Q: The target is the epsilon subunit of F0F1 ATP synthase from an Alphaproteobacteria bacterium: MTKLQFELVSPEGSVLSAQVDSVRVPSSEGEFGALARHSPLMAIIATARDADSPVILEVSNDGTISQYQIEGGFVDVTPLSVSVLATQITKL

The starting binder is an antibody Fv: VH: EVQLQQSGPELVKPGASVKMSCKASGYILAIKPMHWVKQKPGQGLEWIGYIFPFFDTIKYNEKFKGKATLTSDKSSSTAYMELSSLASEDSAVYYCARAMFNFIMDYWGQGTLVTVSA VL: NIMMTQSPSSLAVSAGEKVTMSCKSSQSLFDSKNNKNLLAWYQQKPGQSPKLLIYWASTRQSGVPDRFTGSGSGTDFTLTISSVQAEDLAVYYCHQNLSGHTFGGGTKLEIK

Folding the sequences together gives this model.
């Protein structure tokens, strides 16, 4: 009963729209984990420093971790949902 | 308190153009798509298109390409739709509607009535 | 293009009765990438703009009373109102967003 609504959006549309356990978001102000009822937050997602240090979004659900390499993004957190907007998204 | 405040009714002649507005408050306009929807009197709903300002993307229902033009102004938190070459079939109420991601329309404006009369 | 067909076009019931209405799509609305049926229900009361009731076929929008229940999958969907109240007088529209955006023709609900 503590699932979080997660939205992952690219210019082409919705990449993922699901109830998940948690999301780890790399932001320009530091990495954070989001659980249900997280305080409201908006942040620019961190920019990769070089090709060997990609920006990775992690989504945890039912013991499974999914990873996405993202570029050019923004995170918006509400008590009920986390939304990540990114210009490039690649599931790893 | 998300609110979408649309501009007032328009009475226009055939062949003219009209530009209507949808002012958003309670959220950041740029980070969510804004849909536009047509409803002729006593009829159902017809999707016109959306604008997603963060990505600078605009999508139209093919039926409305050339008829509708969608723009936005992030600094005034306002989305716009212009209808050109108005004809009697364009008489309708036009709604703006904010999208959740995956493009579900979660909040709607009050509508703008456009009446095309000779 | 996905066509959406609603039935019945109208119905009238007494307050307190259970109401069901149907929405059928010309192709499956299941989005395997997100494991969701991309079907929503909207309520439009007389003189008002539409209001979102249900999304992903069965998820109630915040503030929508428990008497509204969405069900179905694939191509066949149902909106159920378990005990109709006078304020439920409206036209109900289904909407798909799997490919483009299409609304059904609506079901008009009247209260006797």
């Amino acid at each position: 009963m503590t699932k979080l609504q997660f939205e992952l959006v690219s210019p082409e549309g919705s990449v993922l729209s699901a109830q998940v356990d948690s999301v780890r978001v790399p932001s320009s102000e530091g990495e954070f984990g989001a659980l249900a009822r997280h305080s409201p937050l908006m942040a620019i997602i961190a920019t990769a420093r070089d090709a060997d240090s990609p920006v990775i979004l992690e989504v945890s659900n039912d013991g499974t971790i999914s990873q996405y390499q993202i570029e050019g993004g923004f995170v918006d957190v509400t008590p009920l949902s986390v939304s990540v907007l990114a210009t490039q998204i690649t599931k790893l | 308190e998300v609110q979408l405040q649309q501009s007032g009714p328009e009475l226009v002649k055939p062949g003219a153009s009209v530009k209507m507005s949808c002012k958003a408050s309670g959220y950041i306009l740029a980070i969510k798509p804004m849909h536009w929807v047509k409803q002729k009197p006593g009829q159902g709903l017809e999707w016109i298109g959306y604008i997603f300002p963060f990505f600078d993307t605009i999508k139209y229902n093919e039926k409305f390409k050339g008829k509708a033009t969608l723009t936005s102004d992030k600094s005034s938190s306002t989305a716009y739709m212009e209808l050109s070459s108005l004809a009697s079939e364009d008489s309708a109420v036009y709604y703006c509607a904010r999208a959740m991601f995956n493009f579900i329309m979660d909040y709607w404006g009050q509508g703008t009535l456009v009446t095309v009369s000779a | 293009n996905i066509m959406m067909t609603q039935s019945p076009s109208s119905l009238a019931v007494s307050a307190g009765e259970k109401v069901t209405m149907s929405c059928k799509s010309s192709q499956s609305l299941f989005d395997s990438k997100n494991n969701k049926n991309l079907l929503a229900w909207y309520q439009q009361k007389p003189g008002q703009s539409p209001k979102l009731l249900i999304y992903w076929a069965s998820t109630r929008q915040s503030g929508v009373p428990d008497r509204f229940t969405g069900s179905g999958s694939g191509t066949d969907f149902t909106l159920t109102i378990s005990s109709v109240q006078a304020e439920d007088l409206a036209v109900y529209y289904c909407h798909q967003n799997l490919s483009g955006h299409t609304f059904g023709g609506g079901t008009k609900l009247e209260i006797k």

Where is the site?

A: Mostly on beta strands, where hydrophobic Val9, Met42, Phe74 and Leu85 adjoin polar Gln5, Glu7, Ser14 and Ser17. Target residues have no prefix, H: and L: mark the heavy and light chains, and numbering is sequential along each. Nothing here is measured; all structures and outcomes are predictions.

Q: H:Phe54 touches Phe74 and Leu85, H:Phe55 covers Val9 to Pro11 and Leu85 to Thr87, and H:Asn102 grazes the polar patch. How does a variant with H:Phe54Met, H:Phe55Trp and H:Asn102Thr rank against the start?

A: Below it in predicted binding. No reliable pose emerges, so the cause is unclear.

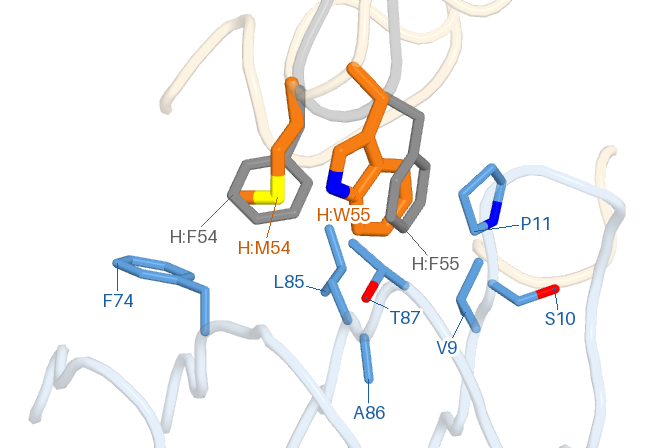
H:Phe54Met and H:Phe55Trp near Val9, Phe74 and Leu85, with old side chains gray, new ones orange and target residues blue. The close-ups each come from a single predicted structure, whose polar contacts are dashed; only those that persist from model to model count as bonds in the text.

Q: H:Ile31, in CDR-H1, rests against Phe74 and Asp76. Is H:Ile31Phe good or bad for binding?

A: Bad, by prediction. The binder's placement becomes uncertain; perhaps the ring is awkwardly large here.

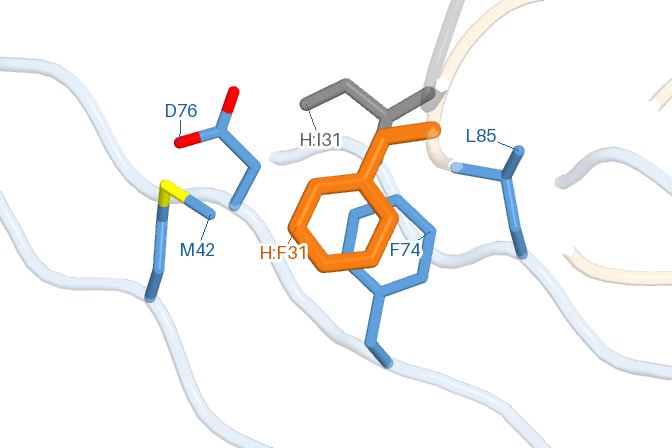
H:Ile31Phe beside Phe74 and Asp76.

Q: Should I prioritize H:Ile31Val, H:Phe54Trp and L:Lys36Arg? The first two positions touch Phe74, while the lysine has no stable contact.

A: No, predicted binding falls. Without a dependable pose, the contacts offer no explanation.

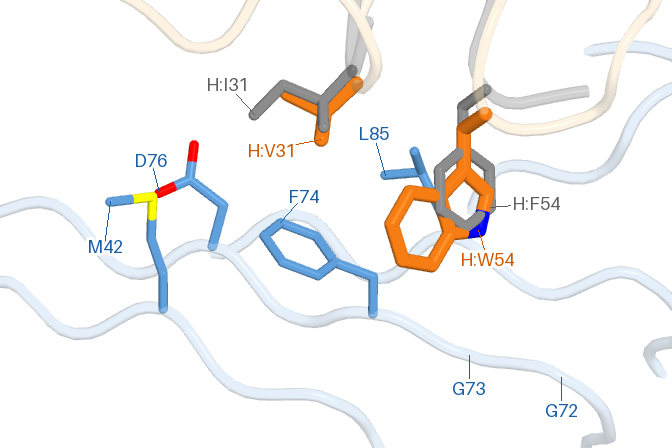
H:Ile31Val and H:Phe54Trp around Phe74 and Leu85.

Q: In CDR-H3, H:Phe101 touches Glu7 and H:Phe103 touches Gly13. How do H:Phe101Leu and H:Phe103Leu, with H:Ile31Thr beside Phe74, affect complex formation?

A: It is predicted to be disfavoured. The pose is unresolved. Each mutation removes hydrophobic surface, but none can be singled out.

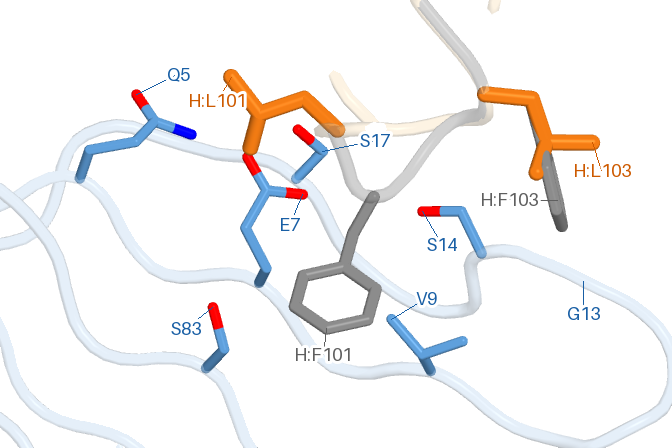
H:Phe101Leu and H:Phe103Leu overlaid near Glu7 and Gly13.

Q: L:Asn34, in CDR-L1, touches Ser17 and hydrogen-bonds to its backbone. What does L:Asn34His do to the strength of the complex?

A: It strengthens the modelled complex, and this variant becomes the incumbent, the best design so far. Histidine bonds to the backbone of Ser14 instead, which its ring may reach more readily.

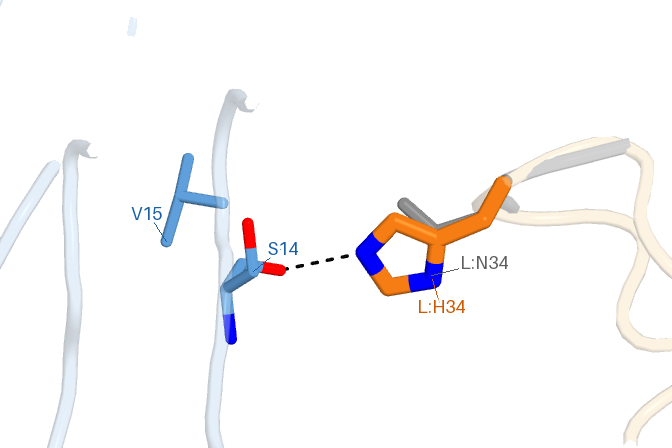
L:Asn34His overlaid near Ser14 and Val15.

Q: H:Phe101 now touches Glu7, Val9 and Ser83 and pairs backbones with Ser14. H:Phe103 touches Glu12 and Gly13, and L:Lys36 has no regular partner. Where do H:Phe101Leu, H:Phe103Met and L:Lys36Asn together rank?

A: Above the incumbent in predicted binding, so all are kept. H:Leu101 meets Gln5 and Ser17, and its backbone bonds to Glu7. H:Met103 makes no lasting contact, and L:Asn36 skims Ser17. Elsewhere, H:Lys32 gains a hydrogen bond to Ser83 and the H:Asn102 backbone gains one to Glu7, while H:Phe55 leaves Thr87. The slimmer loop may sit better on these polar strands, though no single mutation earns the credit.

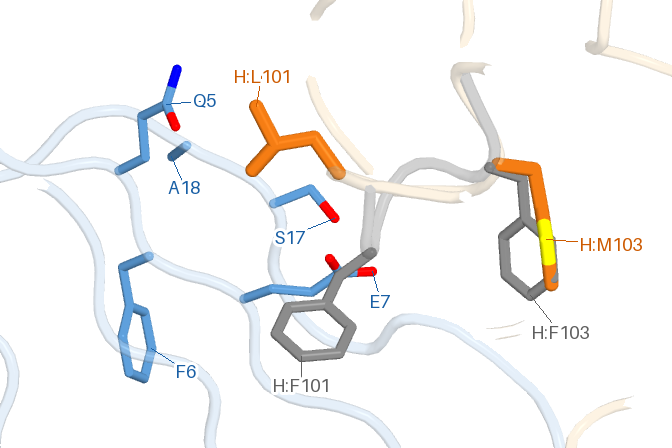
H:Phe101Leu and H:Phe103Met overlaid near Gln5, Glu7 and Ser17.

Q: H:Met100 only brushes Gln5 and Glu7. Is H:Met100Phe good or bad?

A: Good for predicted binding, and it carries forward. The ring lies against Gln5, Glu7 and Ser81, and H:Ile28 picks up Phe74. A broad, rigid side chain probably fills space that methionine leaves open.

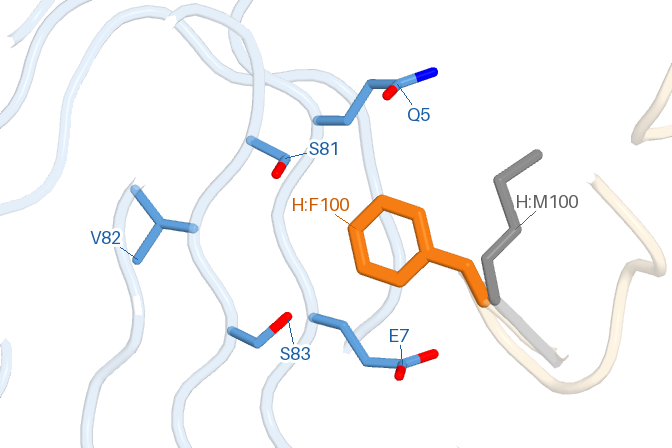
H:Met100Phe beside Gln5, Glu7 and Ser81.

Q: H:Phe52, in CDR-H2, contacts Val9 and Leu85. Does H:Phe52Tyr deserve priority?

A: Not particularly; computed binding is about the same, so phenylalanine stays. Tyrosine keeps those contacts, and its hydroxyl apparently adds little.

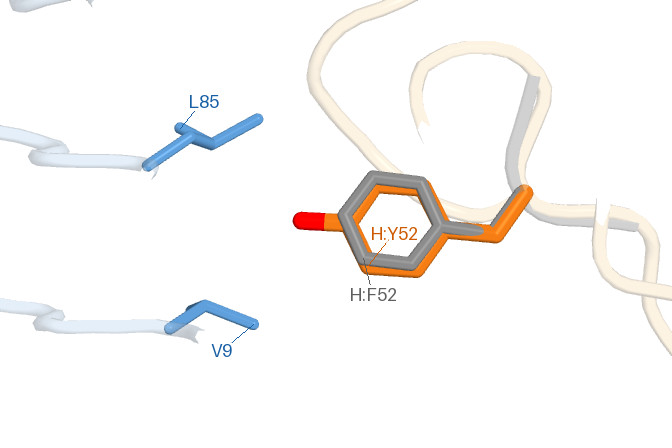
H:Phe52Tyr beside Val9 and Leu85.

Q: H:Ile31 touches Phe74, Asp76 and Leu85, L:His34 bonds to Ser14, and L:Thr59 grazes Gln19. What is the forecast for H:Ile31Phe, L:His34Asn and L:Thr59Ile?

A: Complex formation is predicted to be disfavoured. H:Phe31 adds Met42, but H:Ile28 loses Phe74. L:Asn34 trades Ser14 for the Ser17 backbone, L:Ile59 has no stable partner, and L:Tyr55 loses its bond to Gln19. The earlier single mutations suggest that both H:Phe31 and L:Asn34 contribute.

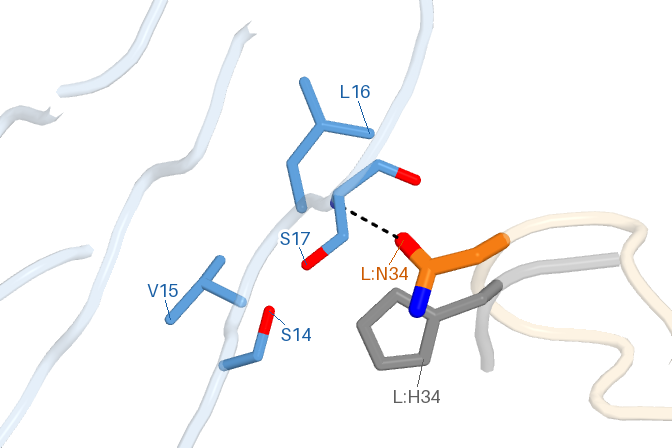
L:His34Asn near Ser14, Leu16 and Ser17.

Q: L:Leu98, in CDR-L3, has no consistent target contact. What does L:Leu98Tyr do to the complex's strength?

A: Nothing notable is predicted, and the incumbent stands. Tyrosine also fails to engage the target.

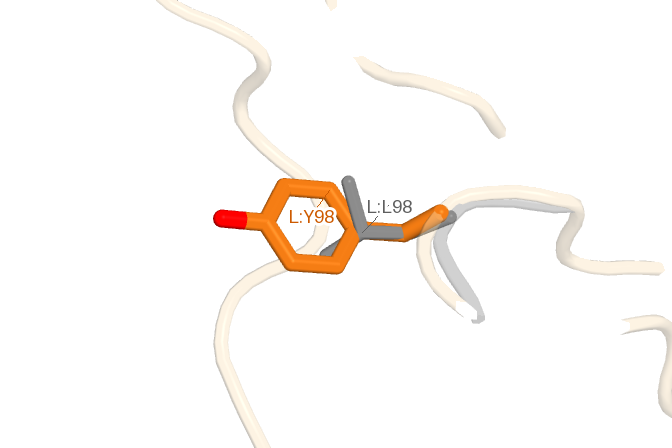
L:Leu98Tyr, with no target residue close enough to draw.

Q: H:Phe54 touches Phe74 and Leu85. The backbones of H:Leu101 and H:Asn102 bond to Glu7, the latter also to Ser17. How do H:Phe54Val, H:Leu101Lys and H:Asn102Arg rank?

A: Far below the incumbent in predicted binding, with no trustworthy pose. The lost ring, the long charged side chains or both could be responsible.

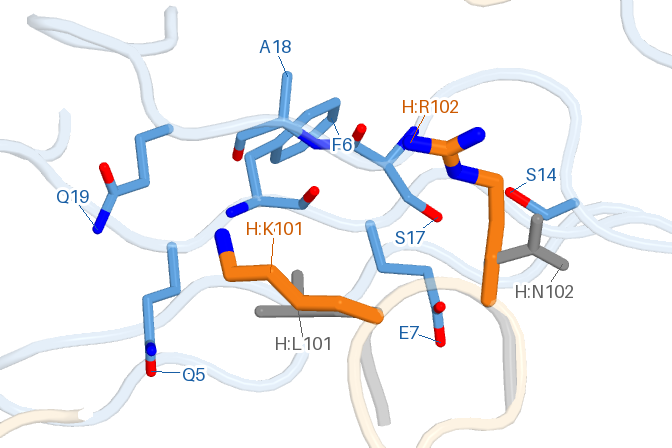
H:Leu101Lys and H:Asn102Arg overlaid near Gln5, Glu7 and Ser17.

Q: The framework residue L:Tyr55 hydrogen-bonds to Gln5 and Gln19. Is L:Tyr55Thr good or bad?

A: Very bad for modelled binding. Threonine loses those bonds, probably being too short to deliver its hydroxyl. H:Phe100 also loses Ser81, and H:Asn102 its bond to Ser17.

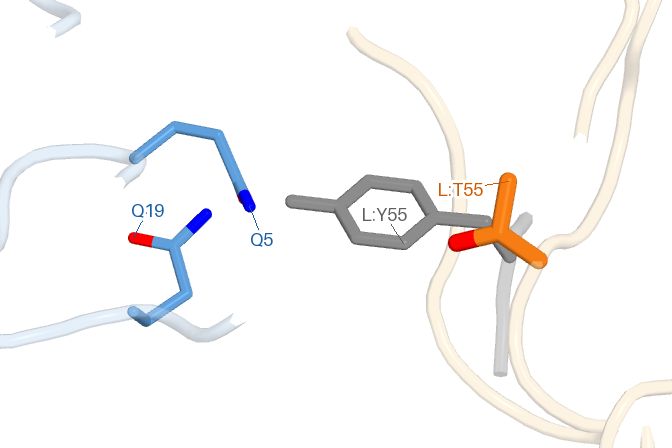
L:Tyr55Thr near Gln5 and Gln19.

Q: Should I prioritize H:Phe54Val alone, replacing the ring against Phe74 and Leu85?

A: No, expected binding falls sharply. The binder finds no clear placement, and valine likely cannot span this hydrophobic patch. This mutation could by itself account for the earlier loss alongside H:Leu101Lys and H:Asn102Arg.

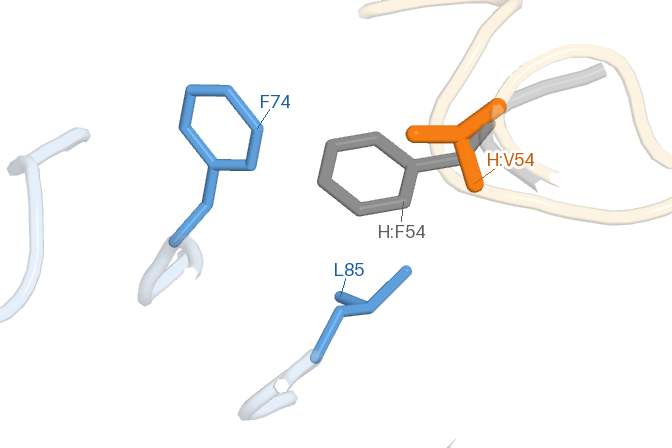
H:Phe54Val beside Phe74 and Leu85.

Q: H:Phe100 covers Gln5, Glu7 and Ser81, L:Tyr55 bonds to the glutamines, and L:Ser62 has no regular contact. What follows from H:Phe100Met, L:Tyr55Trp and L:Ser62Thr?

A: Complex formation is predicted to be strongly disfavoured. None of the new residues holds a contact, and H:Lys32 loses Ser83. Giving up both the ring's packing and the tyrosine's bonds plausibly explains it.

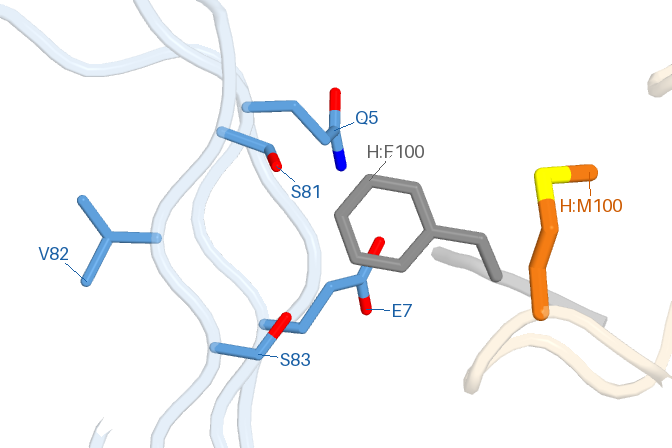
H:Phe100Met near Gln5, Glu7 and Ser81.

Q: H:Phe55 lies across Val9, Ser10, Pro11, Leu85 and Ala86. What does H:Phe55Val do to the complex?

A: It greatly weakens it, by prediction. No convincing pose remains; valine is presumably too small for so broad a surface.

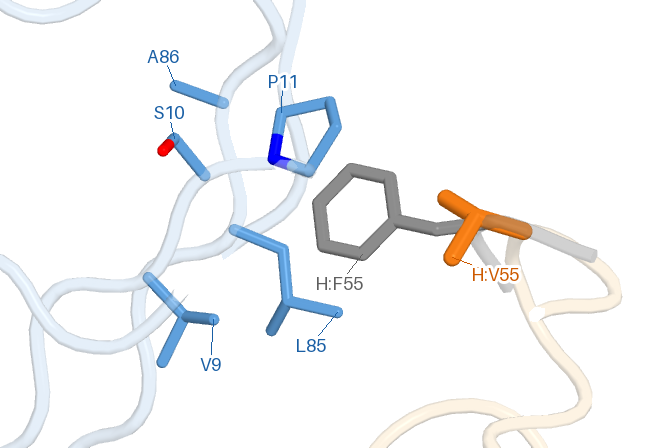
H:Phe55Val overlaid near Val9, Pro11 and Leu85.

Q: H:Phe52 and H:Phe55 share Val9 and Leu85, while H:Leu101 meets Gln5 and Glu7. Where do H:Phe52Ile, H:Phe55Tyr and H:Leu101Gln rank?

A: Far below the incumbent in computed binding. Disturbing the aromatic cluster may be the cause, but the pose is too uncertain to tell.

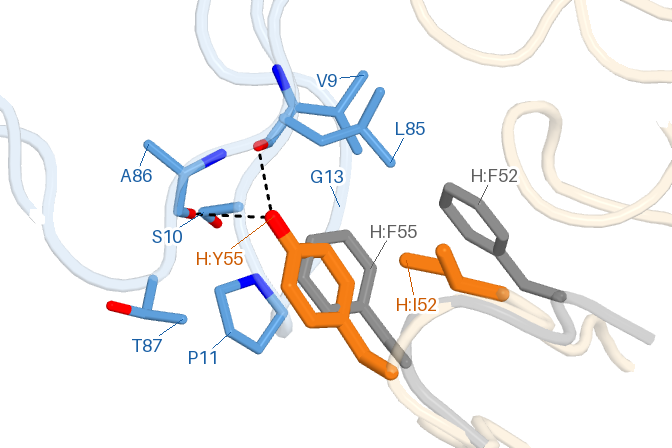
H:Phe52Ile and H:Phe55Tyr around Val9, Pro11 and Leu85.

Q: H:Ala99 has no stable contact, and in CDR-L2, L:Thr59 grazes Gln19 and L:Gln61 grazes Gln5. Are H:Ala99Gly, L:Thr59Asp and L:Gln61Asp good or bad?

A: Good for predicted binding, making this variant the incumbent. Of the new residues, only L:Asp59 even brushes the target. H:Lys32 gains a salt bridge with Glu7, while H:Asn102 loses its backbone bond there. The benefit may be indirect, through loop flexibility or charge, and cannot be assigned to one mutation.

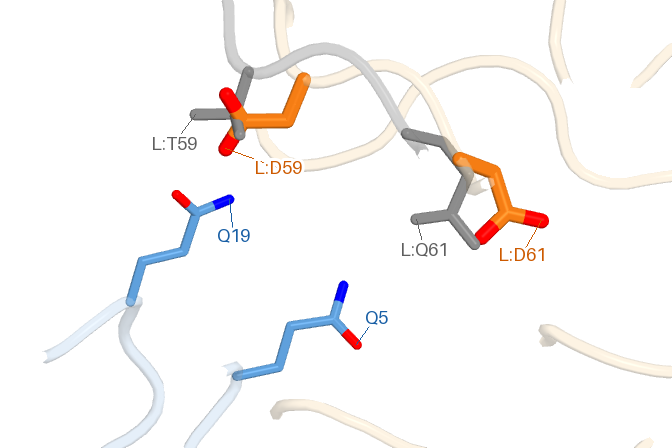
L:Thr59Asp and L:Gln61Asp near Gln5 and Gln19.

Q: H:Lys32 engages Glu7 and Ser83, H:Leu101 meets Gln5 and Glu7, and H:Asn102 meets Ser14 and Ser17. Should I prioritize H:Lys32Val, H:Leu101Glu and H:Asn102Tyr?

A: No, predicted binding drops steeply, with no settled pose. Removing the salt bridge while placing an acid near Glu7 is a plausible reason.

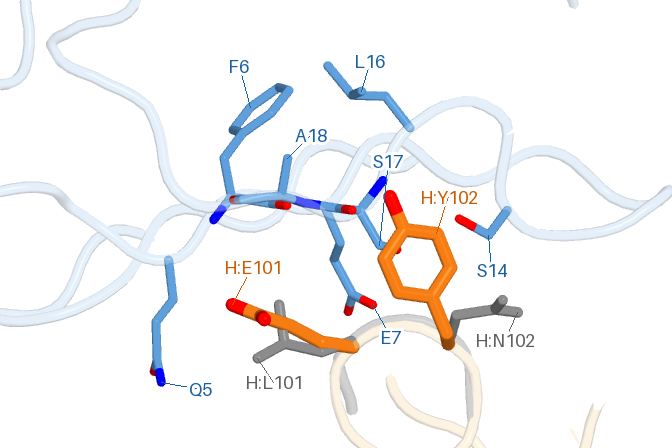
H:Leu101Glu and H:Asn102Tyr overlaid near Glu7, Ser14 and Ser17.

Q: Which design is best overall?

A: The one carrying H:Ala99Gly, H:Met100Phe, H:Phe101Leu, H:Phe103Met, L:Asn34His, L:Lys36Asn, L:Thr59Asp and L:Gln61Asp. It is predicted to bind far better than the start, with a confidently modelled interface.

Its sequence is: VH: EVQLQQSGPELVKPGASVKMSCKASGYILAIKPMHWVKQKPGQGLEWIGYIFPFFDTIKYNEKFKGKATLTSDKSSSTAYMELSSLASEDSAVYYCARGFLNMIMDYWGQGTLVTVSA VL: NIMMTQSPSSLAVSAGEKVTMSCKSSQSLFDSKHNNNLLAWYQQKPGQSPKLLIYWASDRDSGVPDRFTGSGSGTDFTLTISSVQAEDLAVYYCHQNLSGHTFGGGTKLEIK

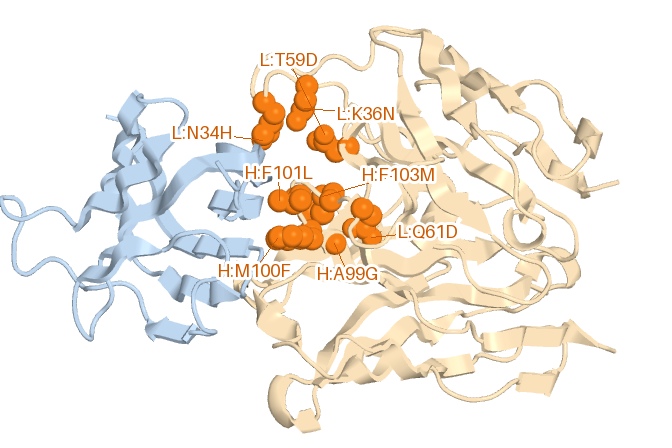
The whole final complex, with the target pale blue, the binder pale orange and side chains that differ from the start as orange spheres.

Q: What does this target want from a binder?

A: On the hydrophobic patch, the predictions favour phenylalanines at H:54 and H:55, phenylalanine or tyrosine at H:52, and isoleucine at H:31, which shares Phe74 with H:Ile28.

On the polar strands, they favour the ring of H:Phe100 over Gln5 and Glu7, with hydrogen-bonding partners that can reach: L:His34 for Ser14 and L:Tyr55 for Gln5. H:Lys32 opposite Glu7, H:Leu101, H:Asn102, H:Gly99 and the CDR-L2 aspartates belong to the favoured arrangement, though their support comes only from combined mutations.

The predictions argue against shrinking H:Phe54, H:Phe55 or L:Tyr55, against phenylalanine at H:31 and, more tentatively, against an acid facing Glu7.